A minibinder against a Rieske domain-containing protein

The target was a Rieske domain-containing protein, possibly a single domain of it.

Target sequence: MKLLTEDADLRCAHELGKVSVDASQGWVRVEGRRVLVARDPERCTISGCPNYGPTIKPCTTTLAVRTGYSALVRIDGHRICLDTVIGLTDGTPPGTVQYQVRDSGQHFVRQRRA

Starting binder: DNQKEMLKKLNKILKNPSDKDETFNFKLKKSKASIVVKKGIVYIYIDGGVIMEIAKRKGAEYDFNELEFD

A model of the two together, with the target as the first chain:
């Protein structure tokens, strides 16, 4: 499982919705990019989701992460994000549309699987 | 495993309040690694390239024992 940096590529389940993520901490960097910690992927803007229509809201915002925060690796008490991050979007149907990691933003540092 | 020993040293360095400049070298499975402490920043080098940087902070809790480097 690879840790995420601010270069991570997170996409909605419709694949074209790109999550705009920022790192909330600046103390730890991998390849010069800040490492993402818990809540960094949440409440982010999604741009470019094509799933819209008269009764269909496209993915525009990330909601809570459901899995993918490390139980083992922490930065200043905050769990890091892993490439296993999955959460929900605000897209139609409500409570069903996911976002996930397409690329971690770095390929040198990983967490060992338990 | 030399990777576990390197990570144990890293964790000790990060808990240590001293900002003394230090260098520690490790031989990993496919690479050479170094931990370089300079002016309160901890650098991890793999084969001469800086892979990871950690700013030391008083009272900060870092837990990196379960990391692996490629």
């Amino acid at each position: 499982m690879k840790l995420l940096t601010e270069d991570a590529d997170l996409r909605c389940a419709h694949e074209l919705g790109k999550v705009s993520v920022d790192a909330s901490q600046g103390w730890v960097r991998v390849e010069g990019r800040r490492v993402l910690v818990a809540r960094d992927p949440e409440r982010c803007t999604i741009s470019g989701c094509p799933n819209y229509g008269p009764t269909i809201k496209p993915c525009t915002t990330t909601l809570a992460v459901r899995t993918g925060y490390s139980a083992l690796v922490r930065i200043d008490g905050h769990r890091i994000c892993l490439d296993t991050v999955i959460g929900l979007t605000d897209g139609t149907p409500p409570g069903t549309v996911q976002y996930q990691v397409r690329d971690s933003g770095q390929h040198f540092v990983r967490q060992r699987r338990a | 495993d030399n990777q576990k020993e390197m990570l144990k040293k890293l964790n000790k360095i990060l808990k240590n309040p001293s900002d003394k400049d230090e260098t520690f070298n490790f031989k990993l499975k496919k690479s050479k690694a170094s931990i370089v402490v300079k002016k309160g920043i901890v650098y991890i080098y793999i084969d001469g390239g800086v892979i990871m940087e950690i700013a030391k902070r008083k009272g900060a809790e870092y837990d990196f024992n379960e990391l692996e480097f490629d």

All structures and binding outcomes here were computed rather than measured.

Round 1. The D63Y/F69M change was predicted to hurt binding. Binder Y63 kept the backbone hydrogen bond to target R74 and added packing against target L72, while M69 took over the phenylalanine's contact with target V109. Other contacts formed nearby, but binder F64 lost target V28. The gains apparently did not cover the losses, and the starting design remained the baseline.

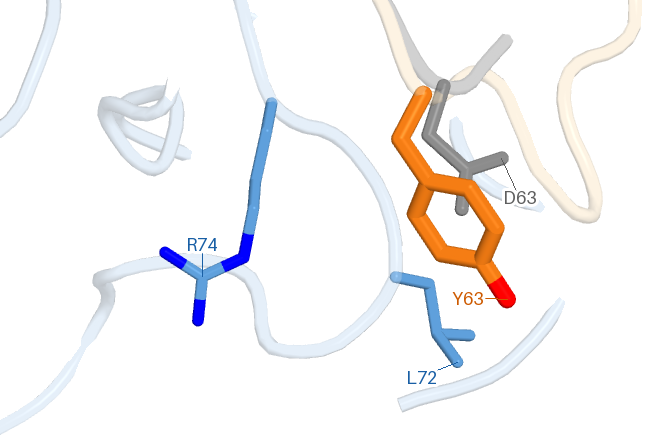
D63Y beside target L72 and R74, with the old side chain gray, the new one orange and target residues blue. Here and below, any dashes link polar atoms that lie close in one sampled model; the text goes by what most predictions agree on, which may be fewer bonds.

Round 2. Incorporating Y62S/L67H was expected to reduce affinity sharply. In the baseline, binder Y62 lay against target V28 and I75, and binder L67 against target V73 and V109. The variant could not be placed reliably on the target, probably because a small serine and a polar histidine were poor cover for those hydrophobic surfaces.

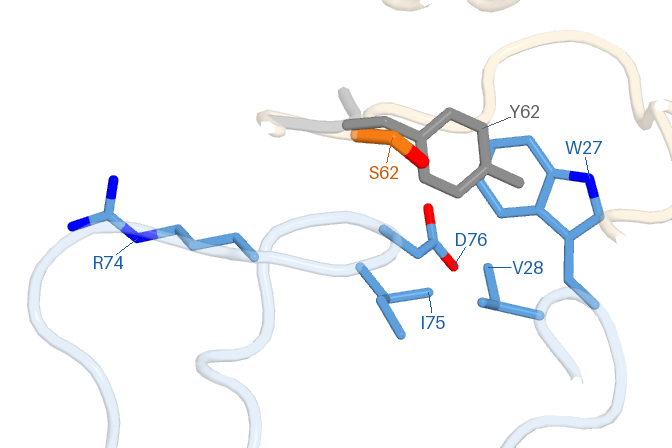
Y62S with target W27, V28, R74, I75 and D76.

Round 3. With R57K/L67Y, the modelled binder appeared to bind much less tightly. Binder R57 had rested on target W27 and formed a salt bridge with target D76. Lysine preserved the charge, so the likelier trouble was a bulky tyrosine where leucine had fitted against target V73 and V109, though there was no trustworthy pose to confirm it.

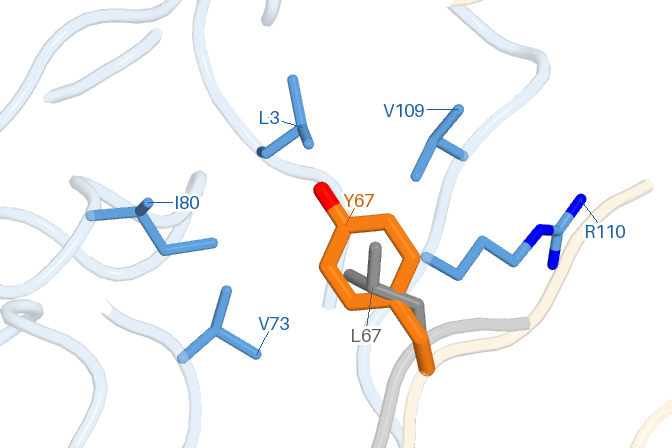
L67Y with target L3, V73, I80, V109 and R110.

Round 4. For M52Q/L67E, the predicted verdict was much worse binding. Binder M52 had only grazed target V28, R29 and V30, whereas L67 had been seated on the target's valines. No convincing complex emerged. The cost of burying a carboxylate in place of that leucine was a plausible cause, but the two mutations were not separated.

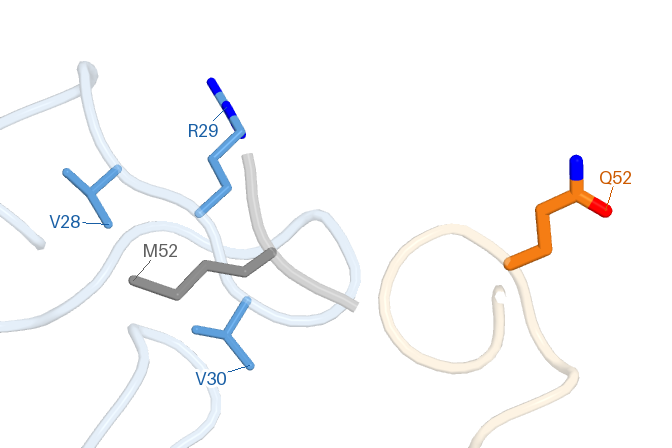
M52Q near target V28, R29 and V30, with the variant superimposed on the baseline pose.

Round 5. The I51W/E61D variant reduced predicted binding relative to the baseline. Binder W51 kept the backbone bond to target E31 and the contact with target F108, and also leaned on E31. Binder D61 retained its backbone bonds to target D76 and G77 and gained a salt bridge to target R74. Binder Y62 lost target V28, but the otherwise richer contacts did not explain the decline.

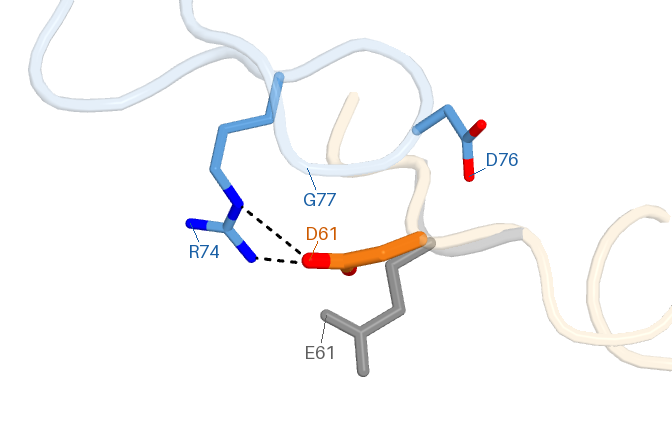
E61D with target R74, D76 and G77.

Round 6. Computed against the baseline, E53R/E61Y came out negative for binding. Both positions kept their backbone hydrogen bonds, 53 to target R29 and 61 to target D76 and G77. However, binder R53 put a positive charge close to target R29, suggesting repulsion, and the tyrosine brought no new contact to offset it.

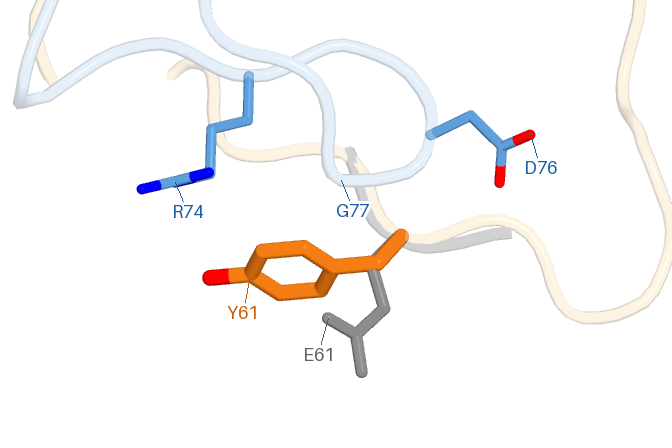
E61Y with target R74, D76 and G77.

Round 7. The A60L/Y62Q change was predicted to hurt binding badly. Binder L60 touched target D76 just as alanine had, but Q62 gave up the tyrosine's packing on target V28 and I75 and merely brushed their neighbours. Together with round 2, this pointed to a need for a large hydrophobic face at binder position 62.

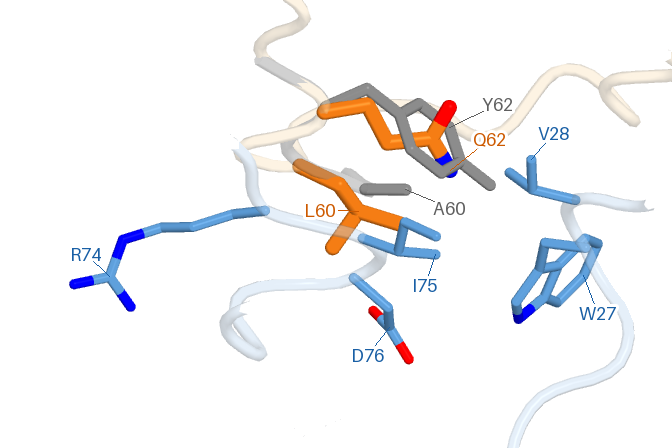
Y62Q and A60L with target W27, V28, R74, I75 and D76.

Round 8. Incorporating A55I/E61T was expected to boost affinity, and this variant became the baseline. Binder I55 kept both the backbone bond and the packing with target W27, offering the indole a larger hydrophobic partner that also suits a strand. Binder T61 held the backbone bond to target D76 but released G77, and binder E68 gained a salt bridge to target R112. Either mutation could have supplied the benefit.

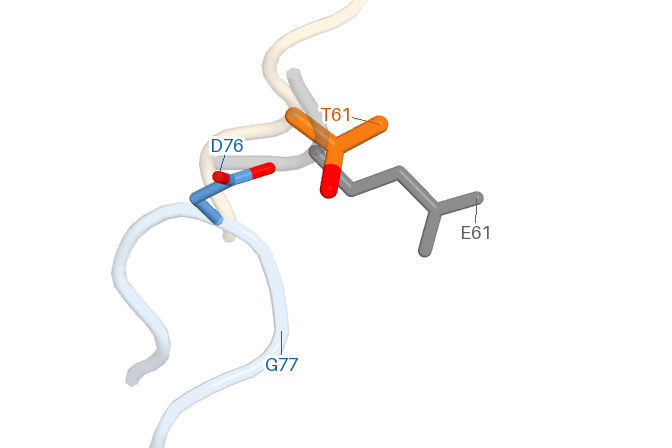
E61T with target D76 and G77.

Round 9. With F69N/D70A, the binder appeared to hold the target far less tightly in the prediction. Binder F69 had covered target V109, while D70 had made a backbone bond to target F108 and a salt bridge to target R110. Neither replacement kept a stable contact, and binder E66 lost its backbone bond to target R112, as though the tail had peeled away.

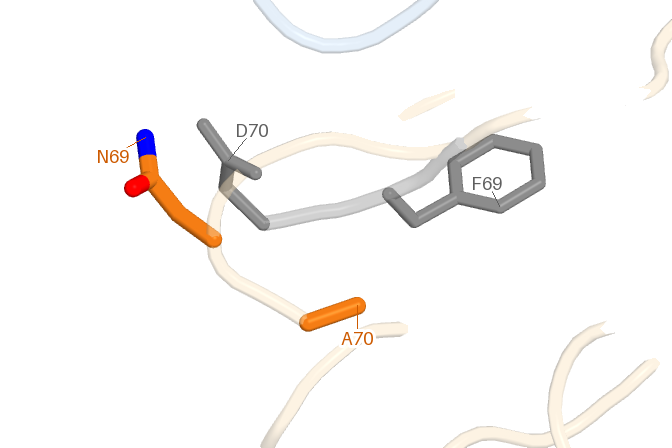
D70A and F69N, with the baseline binder superimposed on the variant's pose.

Round 10. The computed verdict on E53P/D70P was greatly worsened binding. Binder P53 still made a backbone bond to target R29, although proline generally fits strands poorly. Binder P70 stayed against target F108 but lost the backbone bond to it, consistent with proline having no amide hydrogen. The tail's salt bridges to target R110 and R112 also disappeared.

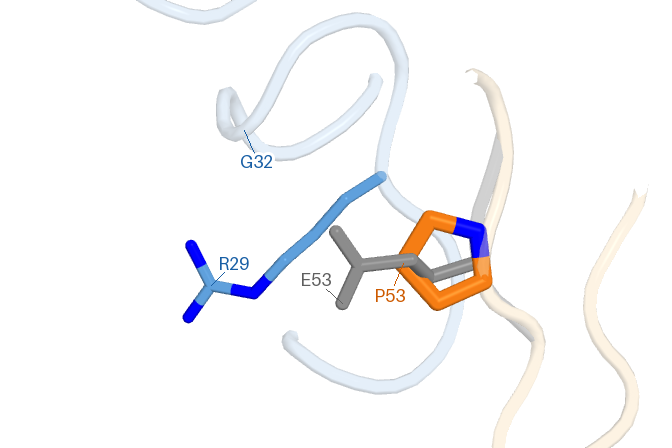
E53P with target R29 and G32.

Round 11. The M52V/E53K variant did essentially nothing to predicted binding and was not kept. Binder V52, like the methionine, only skimmed the target, and K53 preserved the backbone bond to target R29. Lysine did not show the close approach of like charges seen with arginine, so a positive charge at 53 was not necessarily harmful.

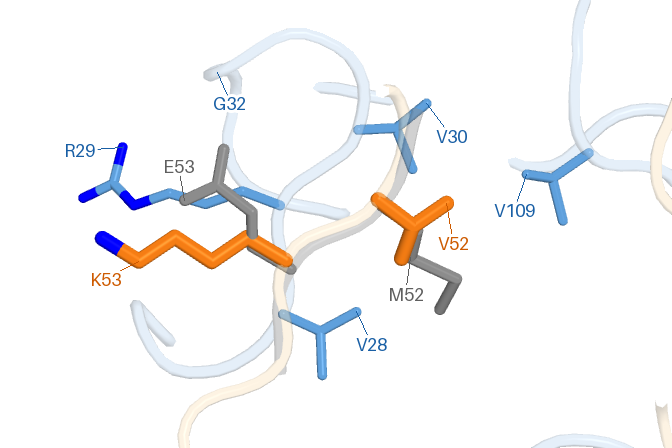
E53K and M52V with target V28, R29, V30, G32 and V109.

Round 12. Set against the baseline, E53R/E66K was computed to be negative for binding. Binder R53 again sat close to the like charge of target R29. Binder K66 kept its contact with target L72 and its backbone bond to target R112, while binder E68 slipped off target R110. Adding positive charge along this arginine-rich surface was the likely cost.

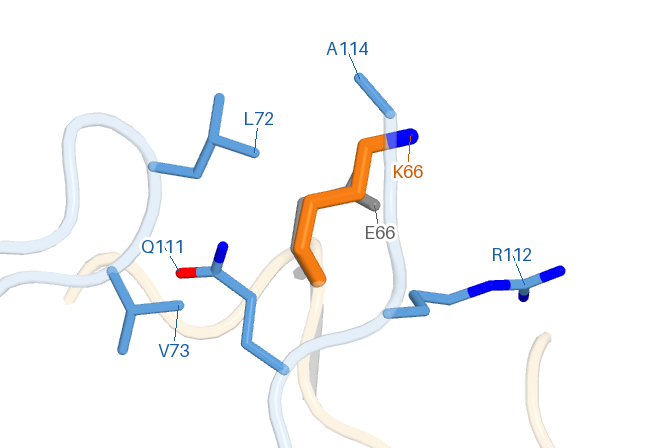
E66K with target L72, V73, Q111, R112 and A114.

Round 13. The E53L/D63P change was predicted to hurt binding severely. Binder L53 retained the backbone bond to target R29. Binder P63 still touched target R74 but no longer hydrogen-bonded to its backbone, which made interrupted strand pairing at 63 the more persuasive explanation.

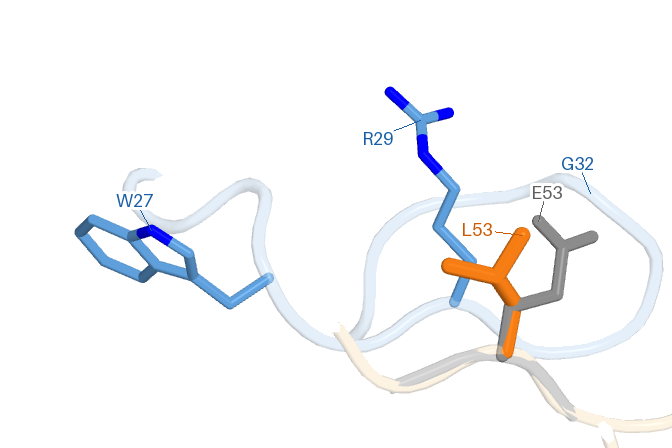
E53L with target W27, R29 and G32.

Round 14. Incorporating I51F/F64D was expected to cause a large drop in affinity. Binder I51 had rested on target F108, and F64 had occupied the hydrophobic surface around target V73. The variant found no dependable binding position. Since position 51 stayed hydrophobic, suspicion fell mainly on exchanging the ring at 64 for a short, charged side chain.

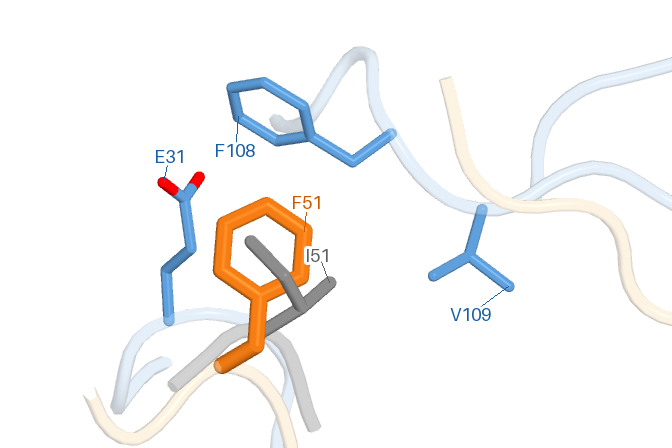
I51F with target E31, F108 and V109.

Round 15. With G49K/D70Q, the modelled binder appeared to bind more tightly, and both mutations entered the baseline. Binder position 49 made no lasting target contact before or after. Binder Q70 kept the backbone bond to target F108 and traded the salt bridge with target R110 for packing against it. Binder M52 gained target V109, while E68 lost its packing on target R110 and its salt bridge to target R112. These mixed changes did not clearly explain the gain.

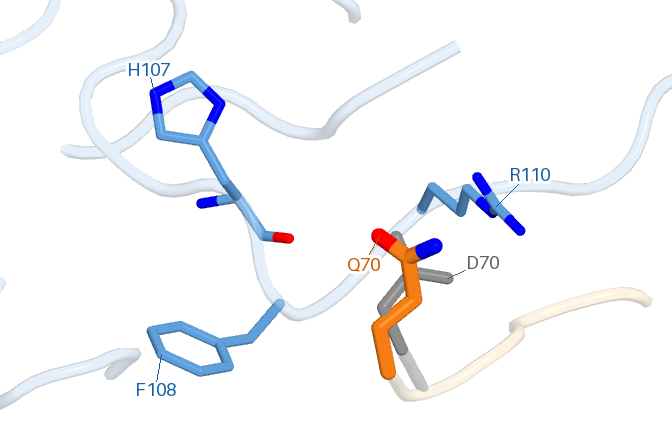
D70Q with target H107, F108 and R110.

Round 16. For T61K/F64D, the predicted verdict was far weaker binding. Binder K61 made backbone bonds to target D76 and G77, but D64 scarcely reached target V73, where the phenylalanine had packed, and binder M52 lost target V109. Alongside round 14, this suggested that an acid could not stand in for the ring.

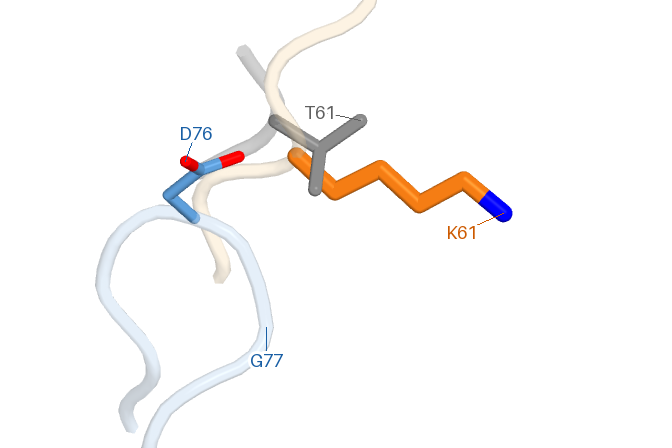
T61K with target D76 and G77.

Round 17. The E66K/L67E variant greatly reduced predicted binding. Binder E66 had engaged target L72 and R112, and L67 had covered target V73 and V109. The binder now adopted a different pose, with K66 against target E31 and F108, and E67 making only glancing contacts. As in round 4, glutamate at 67 seemed incompatible with the leucine's hydrophobic seat.

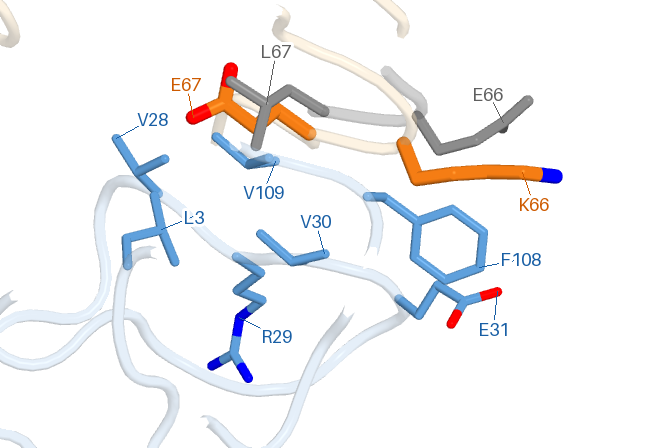
E66K and L67E with target L3, V28, R29, V30, E31, F108 and V109, the baseline binder superimposed on the variant's pose.

Round 18. Computed against the baseline, R57S/T61E was flat for binding and was not carried forward. Binder S57 gave up the arginine's contact with target W27, but binder A60 and Y62 now packed on that ring, perhaps compensating. Binder E61 made the same hydrogen bonds to target D76 as threonine had, and E68 recovered its salt bridge to target R112.

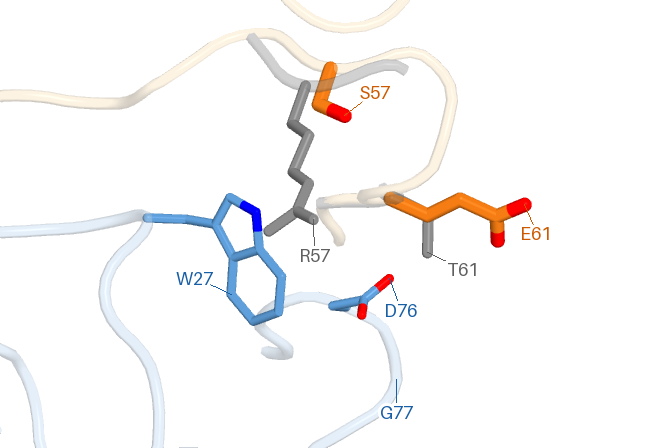
T61E and R57S with target W27, D76 and G77.

Round 19. The R57S/D63E change was predicted to help binding and became the baseline. The rearrangement around target W27 recurred, as did the salt bridge from binder E68 to target R112. Binder E63 kept the backbone bond to target R74 and also packed against that arginine. Comparison with round 18 suggested that glutamate's extra reach helped, although D63E was never tested alone.

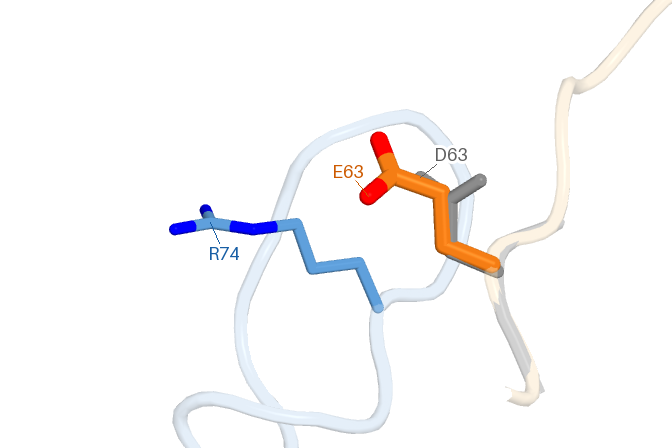
D63E with target R74.

The best design came from round 19 and carried G49K/A55I/R57S/E61T/D63E/D70Q. It was predicted to bind far better than the start, with a confidently modelled interface.

Final binder: DNQKEMLKKLNKILKNPSDKDETFNFKLKKSKASIVVKKGIVYIYIDGKVIMEIIKSKGATYEFNELEFQ

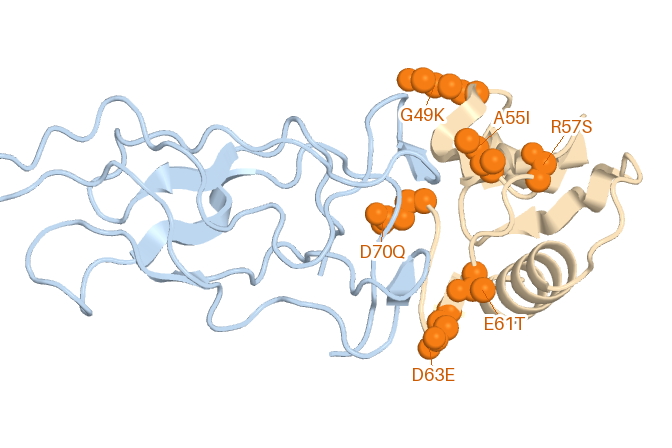
The final complex, with the target pale blue, the binder pale orange and side chains that differ from the start as orange spheres.

The predictions favored a binder that paired its backbone with three stretches of the target. Binder positions 51, 53 and 55 bonded to target E31, R29 and W27; positions 61, 63 and 65 to target D76, R74 and L72; and positions 68 and 70 to target R110 and F108. The best design had isoleucine at 55, threonine at 61, glutamate at 63 and glutamine at 70, though each arrived with a second mutation.

Around those bonds, the predictions favored substantial hydrophobic side chains: binder Y62 on target W27, V28 and I75, binder F64 and L67 on target V73, and binder F69 on target V109. The binder's isoleucines at 51, 54 and 55 covered target F108, V28 and W27. Glutamates at binder 63, 66 and 68 suited the target's arginines, although extra salt bridges did not guarantee better predicted binding. The changes to avoid, as far as paired mutations could show, were polar or charged replacements at binder 62, 64, 67 and 69, tyrosine at 67, arginine at 53 beside target R29, and proline where the backbones paired.